User: The target is a bacterial KilA-N DNA-binding domain-containing protein.

Target sequence: MVNFLPIIENSIQSKILEIRGQRVMLDRDLAMMYGVPTKRLNEQVRRNKGRFPEDFMFRLTKKEKNEVVAICDHLRDLKYSYQNPYVFTEQGVATLSSVLKSEKGIC

Starting minibinder: SSDFEYLAFFLRVLIEYVQQLLKREINNPEVIRSVRRFARRVESLVEEAEKEAGEDDGFSRRDPERAAIERVRRYARILLELLDEL

Backbone model:
Amino acid sequence: MVNFLPIIENSIQSKILEIRGQRVMLDRDLAMMYGVPTKRLNEQVRRNKGRFPEDFMFRLTKKEKNEVVAICDHLRDLKYSYQNPYVFTEQGVATLSSVLKSEKGIC
Amino acid sequence: SSDFEYLAFFLRVLIEYVQQLLKREINNPEVIRSVRRFARRVESLVEEAEKEAGEDDGFSRRDPERAAIERVRRYARILLELLDEL
Repeated sequence: MVNFLPIIENSIQSKILEIRGQRVMLDRDLAMMYGVPTKRLNEQVRRNKGRFPEDFMFRLTKKEKNEVVAICDHLRDLKYSYQNPYVFTEQGVATLSSVLKSEKGIC
Repeated sequence: SSDFEYLAFFLRVLIEYVQQLLKREINNPEVIRSVRRFARRVESLVEEAEKEAGEDDGFSRRDPERAAIERVRRYARILLELLDEL
């Protein structure tokens, strides 16, 4: 029987986090969804940093990272990272898509 | 946050996912049909929510719930337009 979206729903739903009372998604999860390396995504963000105020994108604190790692199995590798990841709010995701669409020939 | 705020975020991410599929020419008709059906169900949910909001005074349209409903409506429409390019 037909659950045409169960993979898509699970891929998106399981990666939506709630941090500081906001729905957010990690840079690495968005990069995987977009089919680009996380490094490439972060380079585009850095090139366009002025379009990402704190209510669009922010870095997790160490405490927030540890809390997310404790709850989410797919984030176990963050436990060993020295850098805290960025997360994007709804507005940040919209801006990121605009930034990535203007980058022609994304490899 | 509300069910509509969650749905707005979900749709925002889904729009970007569909755009990546289109760019890569990965077109599965069953996925397209399913996403289109989902987007039309979302439009129906928005219509019901907007009918209920019309019974409230106009000041309440500034609250986060009504703003989320409007974003959900807009995102569902964007998604349907993207799918029409296929």

Expert: Every structure and binding effect described here is computed, not measured.

User: Is the F10A mutant's binding stronger or weaker?

Expert: Much stronger, by prediction. On binder helix 1, F10 lies against target E9, I12 and I16, whereas alanine only grazes the two isoleucines. The ring is probably too bulky for this spot. This mutant becomes the working design.

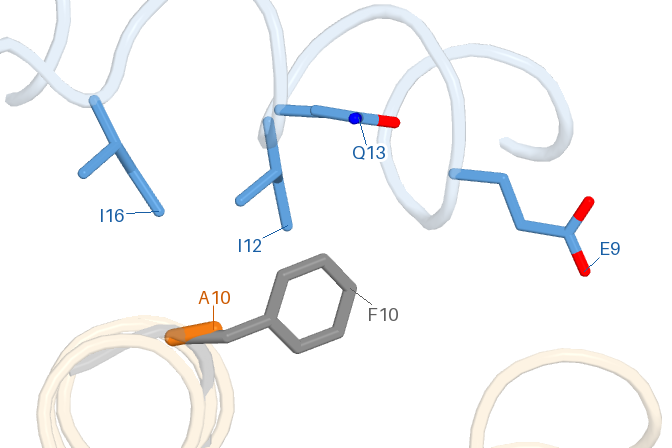
F10A beside target E9, I12, Q13 and I16, with the old side chain gray, the new one orange and target residues blue. Only one of the repeated predictions is pictured each time, with dashes for its possible hydrogen bonds; a bond that most other predictions lack is treated as absent in the text.

User: Is binding preserved, improved or reduced following S2R/E16D/Q20F?

Expert: Predicted binding improves. On helix 1, F20 keeps glutamine's contact with target Y34 and also reaches L100 and K101. Binder D16 retains the hydrogen bond to target S97, and position 2 stays off the interface. The ring's extra burial may explain the gain, though it isn't isolated. All three swaps join the working design.

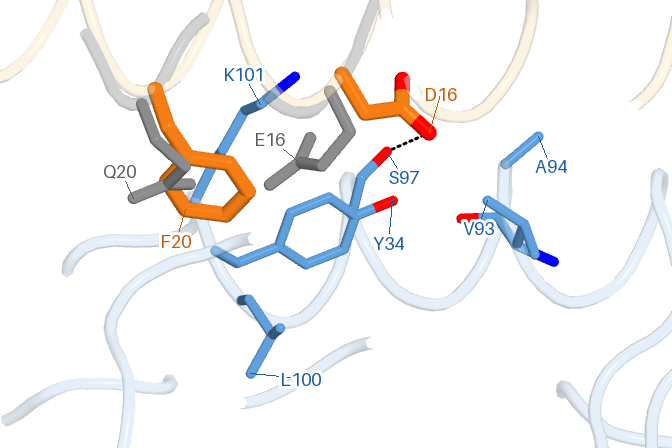
E16D and Q20F with target Y34, S97, L100 and K101.

User: Could F9V/E30Y/R41V cost the binder some grip?

Expert: Yes, the modelled grip loosens. Binder V9 still meets target I16, R23 and E90, but loses the ring's reach to V24, M25, T89 and V93. That likely outweighs helix 2, where Y30 keeps contact with target L5 and V41 picks up target V2 and F4. The working design stands.

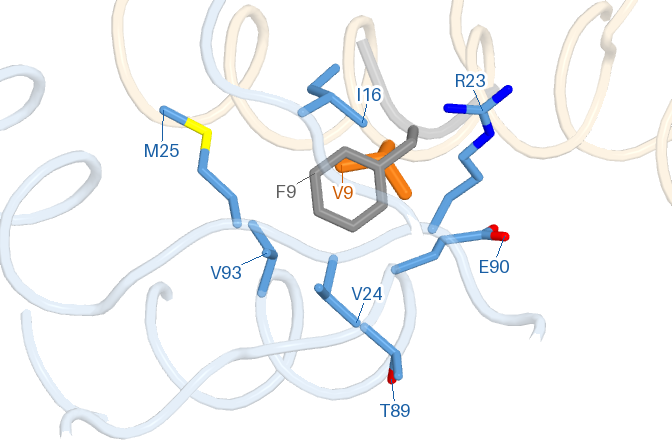
F9V among target I16, R23, V24, M25, T89, E90 and V93.

User: Is binding better after Y17F/R24K/V35I, or not?

Expert: No, it's predicted to be worse. Binder F17 adds target F4 and Y34, and I35 settles against target I8. However, position 24 moves its hydrogen bonding from the backbone of target Y34 to E103 and I106, and binder D16 loses its bond to target S97. No single swap can be blamed, and none is kept.

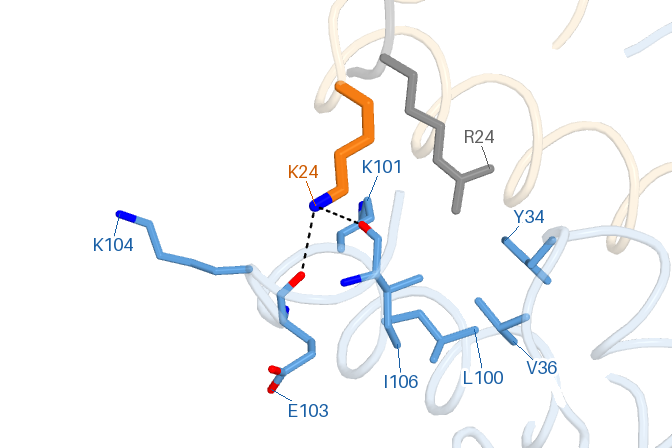
R24K near target Y34, E103 and I106.

User: Does A8P weaken or strengthen the association?

Expert: It weakens the computed association greatly and is dropped. Either residue only brushes target E90, so direct contacts explain little. Proline lacks a backbone amide hydrogen and probably distorts helix 1, which carries most of the interface.

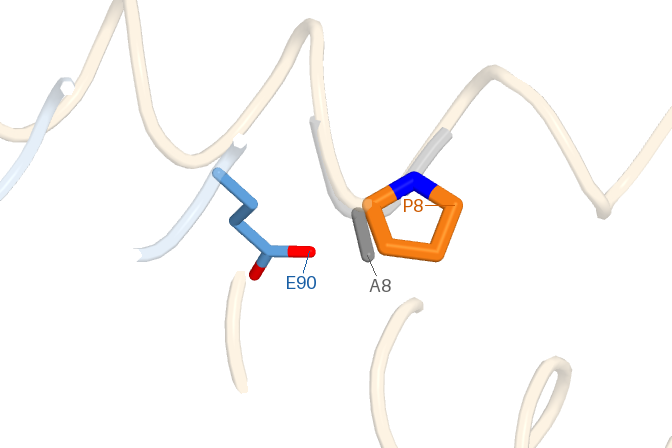
A8P beside target E90.

User: Which word fits binding with F20H/R71F/Y75F: stronger or weaker?

Expert: Weaker, by a large predicted margin. On helix 3, R71 forms a salt bridge and Y75 a hydrogen bond with target E90, while neither phenylalanine holds any target contact. Binder H20 also loses target L100. Both losses plausibly matter, despite a new bridge from binder R12 to target E90. The swaps are discarded.

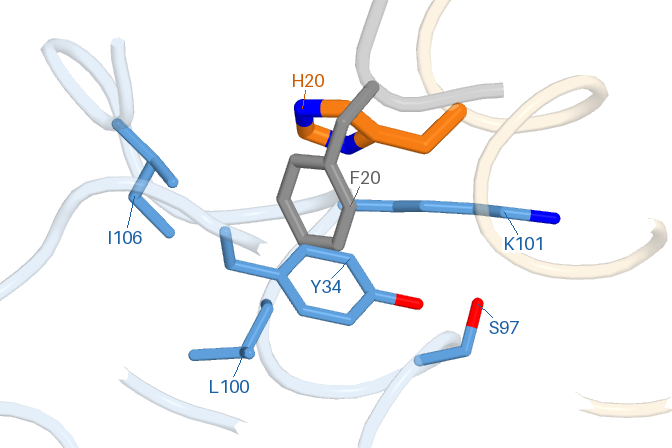
F20H with target Y34, L100 and K101.

User: Does Y6L/F20E/E30A leave binding preserved, improved or reduced?

Expert: Reduced in the model, and the binder shifts. Its E20 only skims target Y34, giving up the ring's packing there and on L100 and K101, a likely cost. Binder A30 loses target L5, while L6 keeps target I16 and R23 and adds Q13. The working design is unchanged.

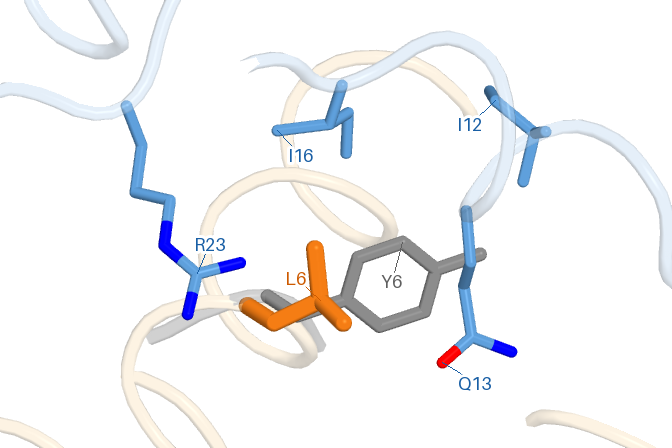
Y6L beside target Q13, I16 and R23.

User: Might R12K/K23R/R41L loosen the binder's hold?

Expert: Yes, it is expected to loosen. Binder K12 loses arginine's contact with target V93. At binder position 23, a hydrogen bond to the backbone of target K101 gives way to packing that brings positive charges together, possibly a penalty. Position 41 has no lasting contact either way. Nothing carries forward.

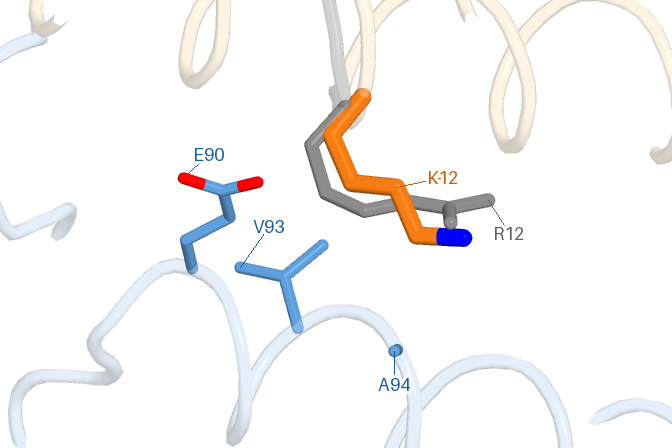
R12K with target E90, V93 and A94.

User: Does R12F/Q19I/R24K make binding better, or not?

Expert: No, the prediction is far worse. Binder I19 touches target K101 but cannot keep glutamine's hydrogen bond, K24 loses the bond to the backbone of target Y34, and F12 misses target V93. These losses along helix 1 may add up, and the mutant is set aside.

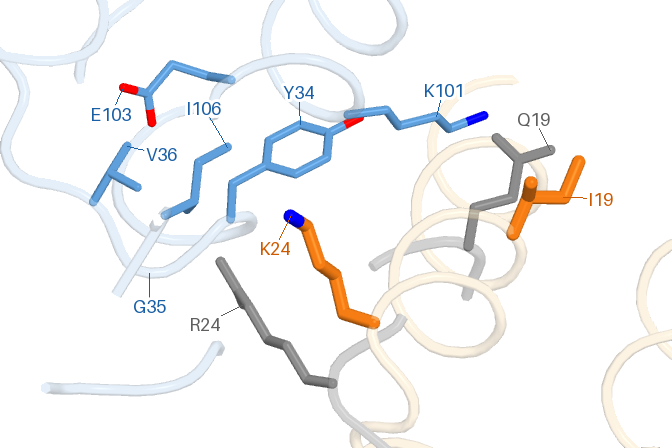
R24K and Q19I near target Y34, K101, E103 and I106.

User: Does F20Y strengthen or weaken the association?

Expert: It weakens it, by prediction. Tyrosine keeps target Y34 but trades L100 and K101 for G35, and binder K23 and R24 lose their hydrogen bonds to the target backbone. The added hydroxyl seems to fit poorly where the plain ring sits, so F20 stays.

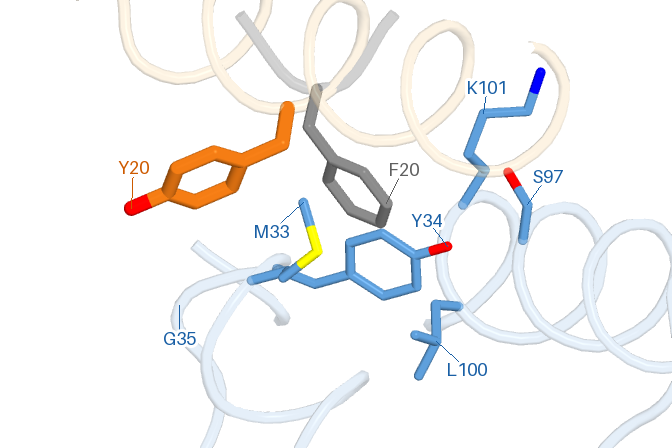
F20Y among target Y34, G35, L100 and K101.

User: Stronger or weaker with F9R/D16E/F20Y?

Expert: Far weaker in the model, and the binder docks differently. Its R9 leaves the patch around target M25 and V93, E16 moves from target Y34 and S97 to I8 and I12, and Y20 lands on target Q13, I16 and R23. A charge in F9's largely nonpolar site may drive the rearrangement. These swaps are dropped.

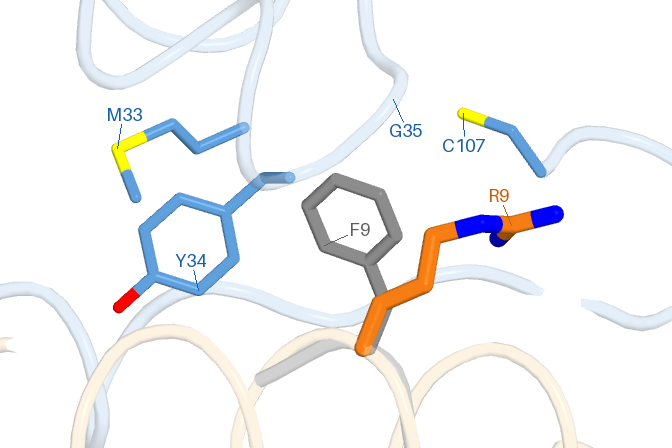
F9R near target M33, Y34, G35 and C107, with the old binder laid onto the new pose.

User: After Y6F/E30R/R37Y, is binding preserved, improved or reduced?

Expert: Preserved, as computed. Binder F6 keeps target I16 and R23 and adds Q13, suggesting the hydroxyl is dispensable here. On helix 2, position 30 lets go of target L5 as Y37 takes it up. The working design stays as it is.

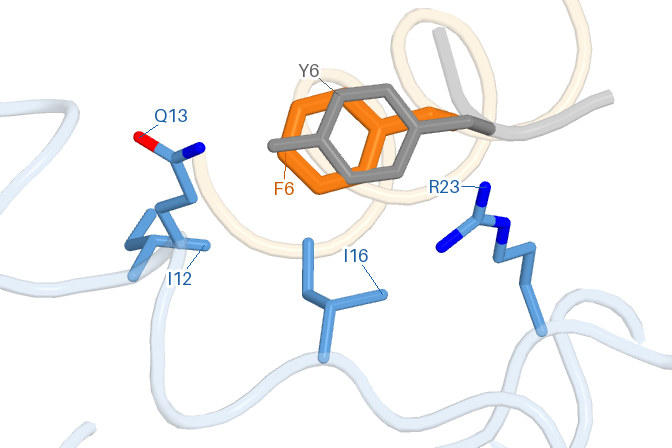
Y6F beside target Q13, I16 and R23.

User: Could V31I cost some grip?

Expert: No, the predicted grip stays about the same. On helix 2, V31 only grazes target I8 and isoleucine finds no regular partner, so little seems to be at stake. Valine is retained.

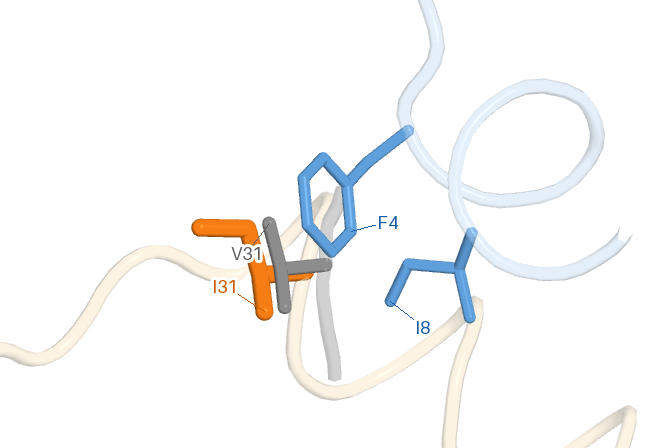
V31I near target F4 and I8.

User: Is binding better with R12K/Y17F/Y75R, or not?

Expert: Better, the prediction says. Binder R75 replaces tyrosine's hydrogen bond to target E90 with a salt bridge. Its F17 adds target Y34 alongside M33, and K12 keeps target E90 while losing V93 and A94. R12K and Y17F each appear in an earlier losing mutant, which hints at Y75R without isolating it. All three enter the working design.

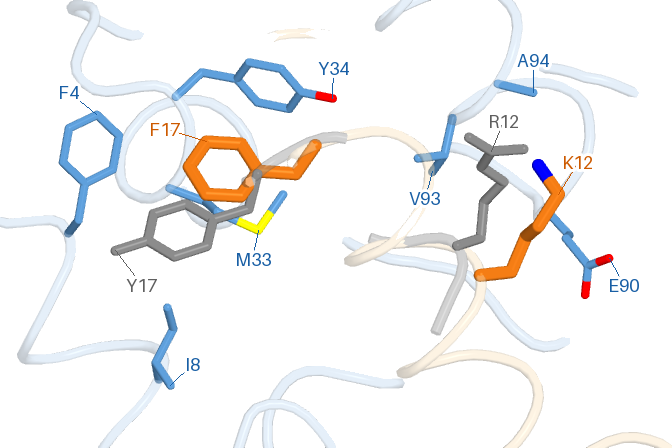
Y17F and R12K with target M33, Y34, E90, V93 and A94.

User: Pick the word for binding with R2K/R24K/V31I: stronger or weaker?

Expert: Neither; it is computed to be about equal. Binder position 2 remains out of contact, and position 31 trades target F4 for L5. Like arginine, K24 bonds to the backbone of target E103 and I106, with K101 replacing L100 as a further partner. The swaps aren't adopted.

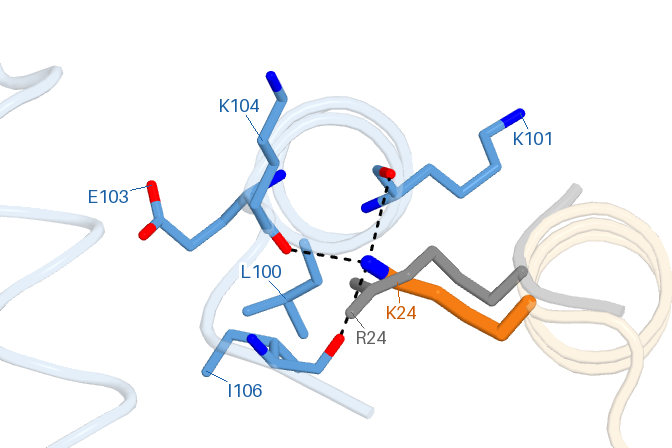
R24K among target L100, K101, E103 and I106.

User: Does R24K alone weaken or strengthen the association?

Expert: It does neither in the model. Lysine loses the bond to the backbone of target L100 but keeps those to E103 and I106, and still rests against K101. Either long, positive side chain appears to serve in this setting. The working design keeps R24.

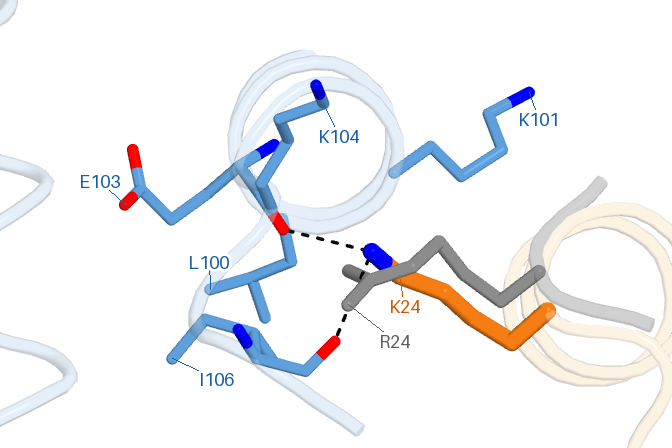
R24K alone with target L100, K101, E103 and I106.

User: Which design is best overall, and what does this target want?

Expert: The best carries S2R/F10A/R12K/E16D/Y17F/Q20F/Y75R. It is predicted to bind far better than the start, with a confidently modelled interface.

Final sequence: SRDFEYLAFALKVLIDFVQFLLKREINNPEVIRSVRRFARRVESLVEEAEKEAGEDDGFSRRDPERAAIERVRRRARILLELLDEL

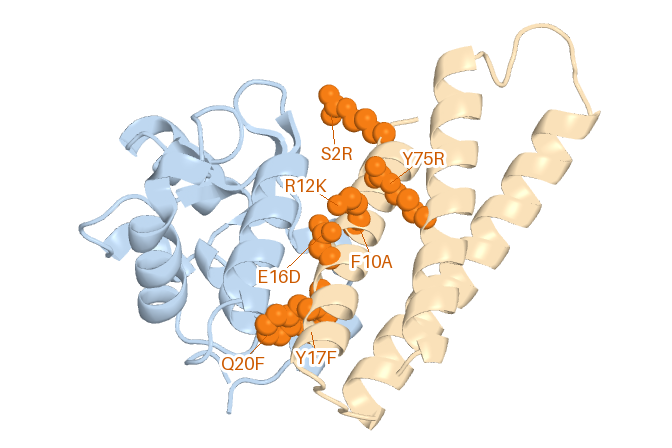
The final complex, with the target pale blue, the binder pale orange and side chains that differ from the start as orange spheres.

The predictions favor an unbroken helix 1 with phenylalanine at binder position 9, against target I16, V24 and M25, and at position 20, against target Y34, L100 and K101. They favor a small residue at position 10, facing target I12. In the best design, nonpolar V13 and F17 also cover target M33, while helix 2 meets target F4, L5 and I8 and tolerates some change.

Among polar contacts, the favored design pairs binder R75 with target E90, binder D16 with target S97, and arginine or lysine at position 24 with the backbone of target E103 and I106.

The predictions argue against proline at binder position 8, a bulky ring at 10 and tyrosine at 20. Less certainly, because those swaps come in groups, they also disfavor shrinking or charging F9, placing histidine or glutamate at 20, and stripping helix 3 of its polar partners for target E90.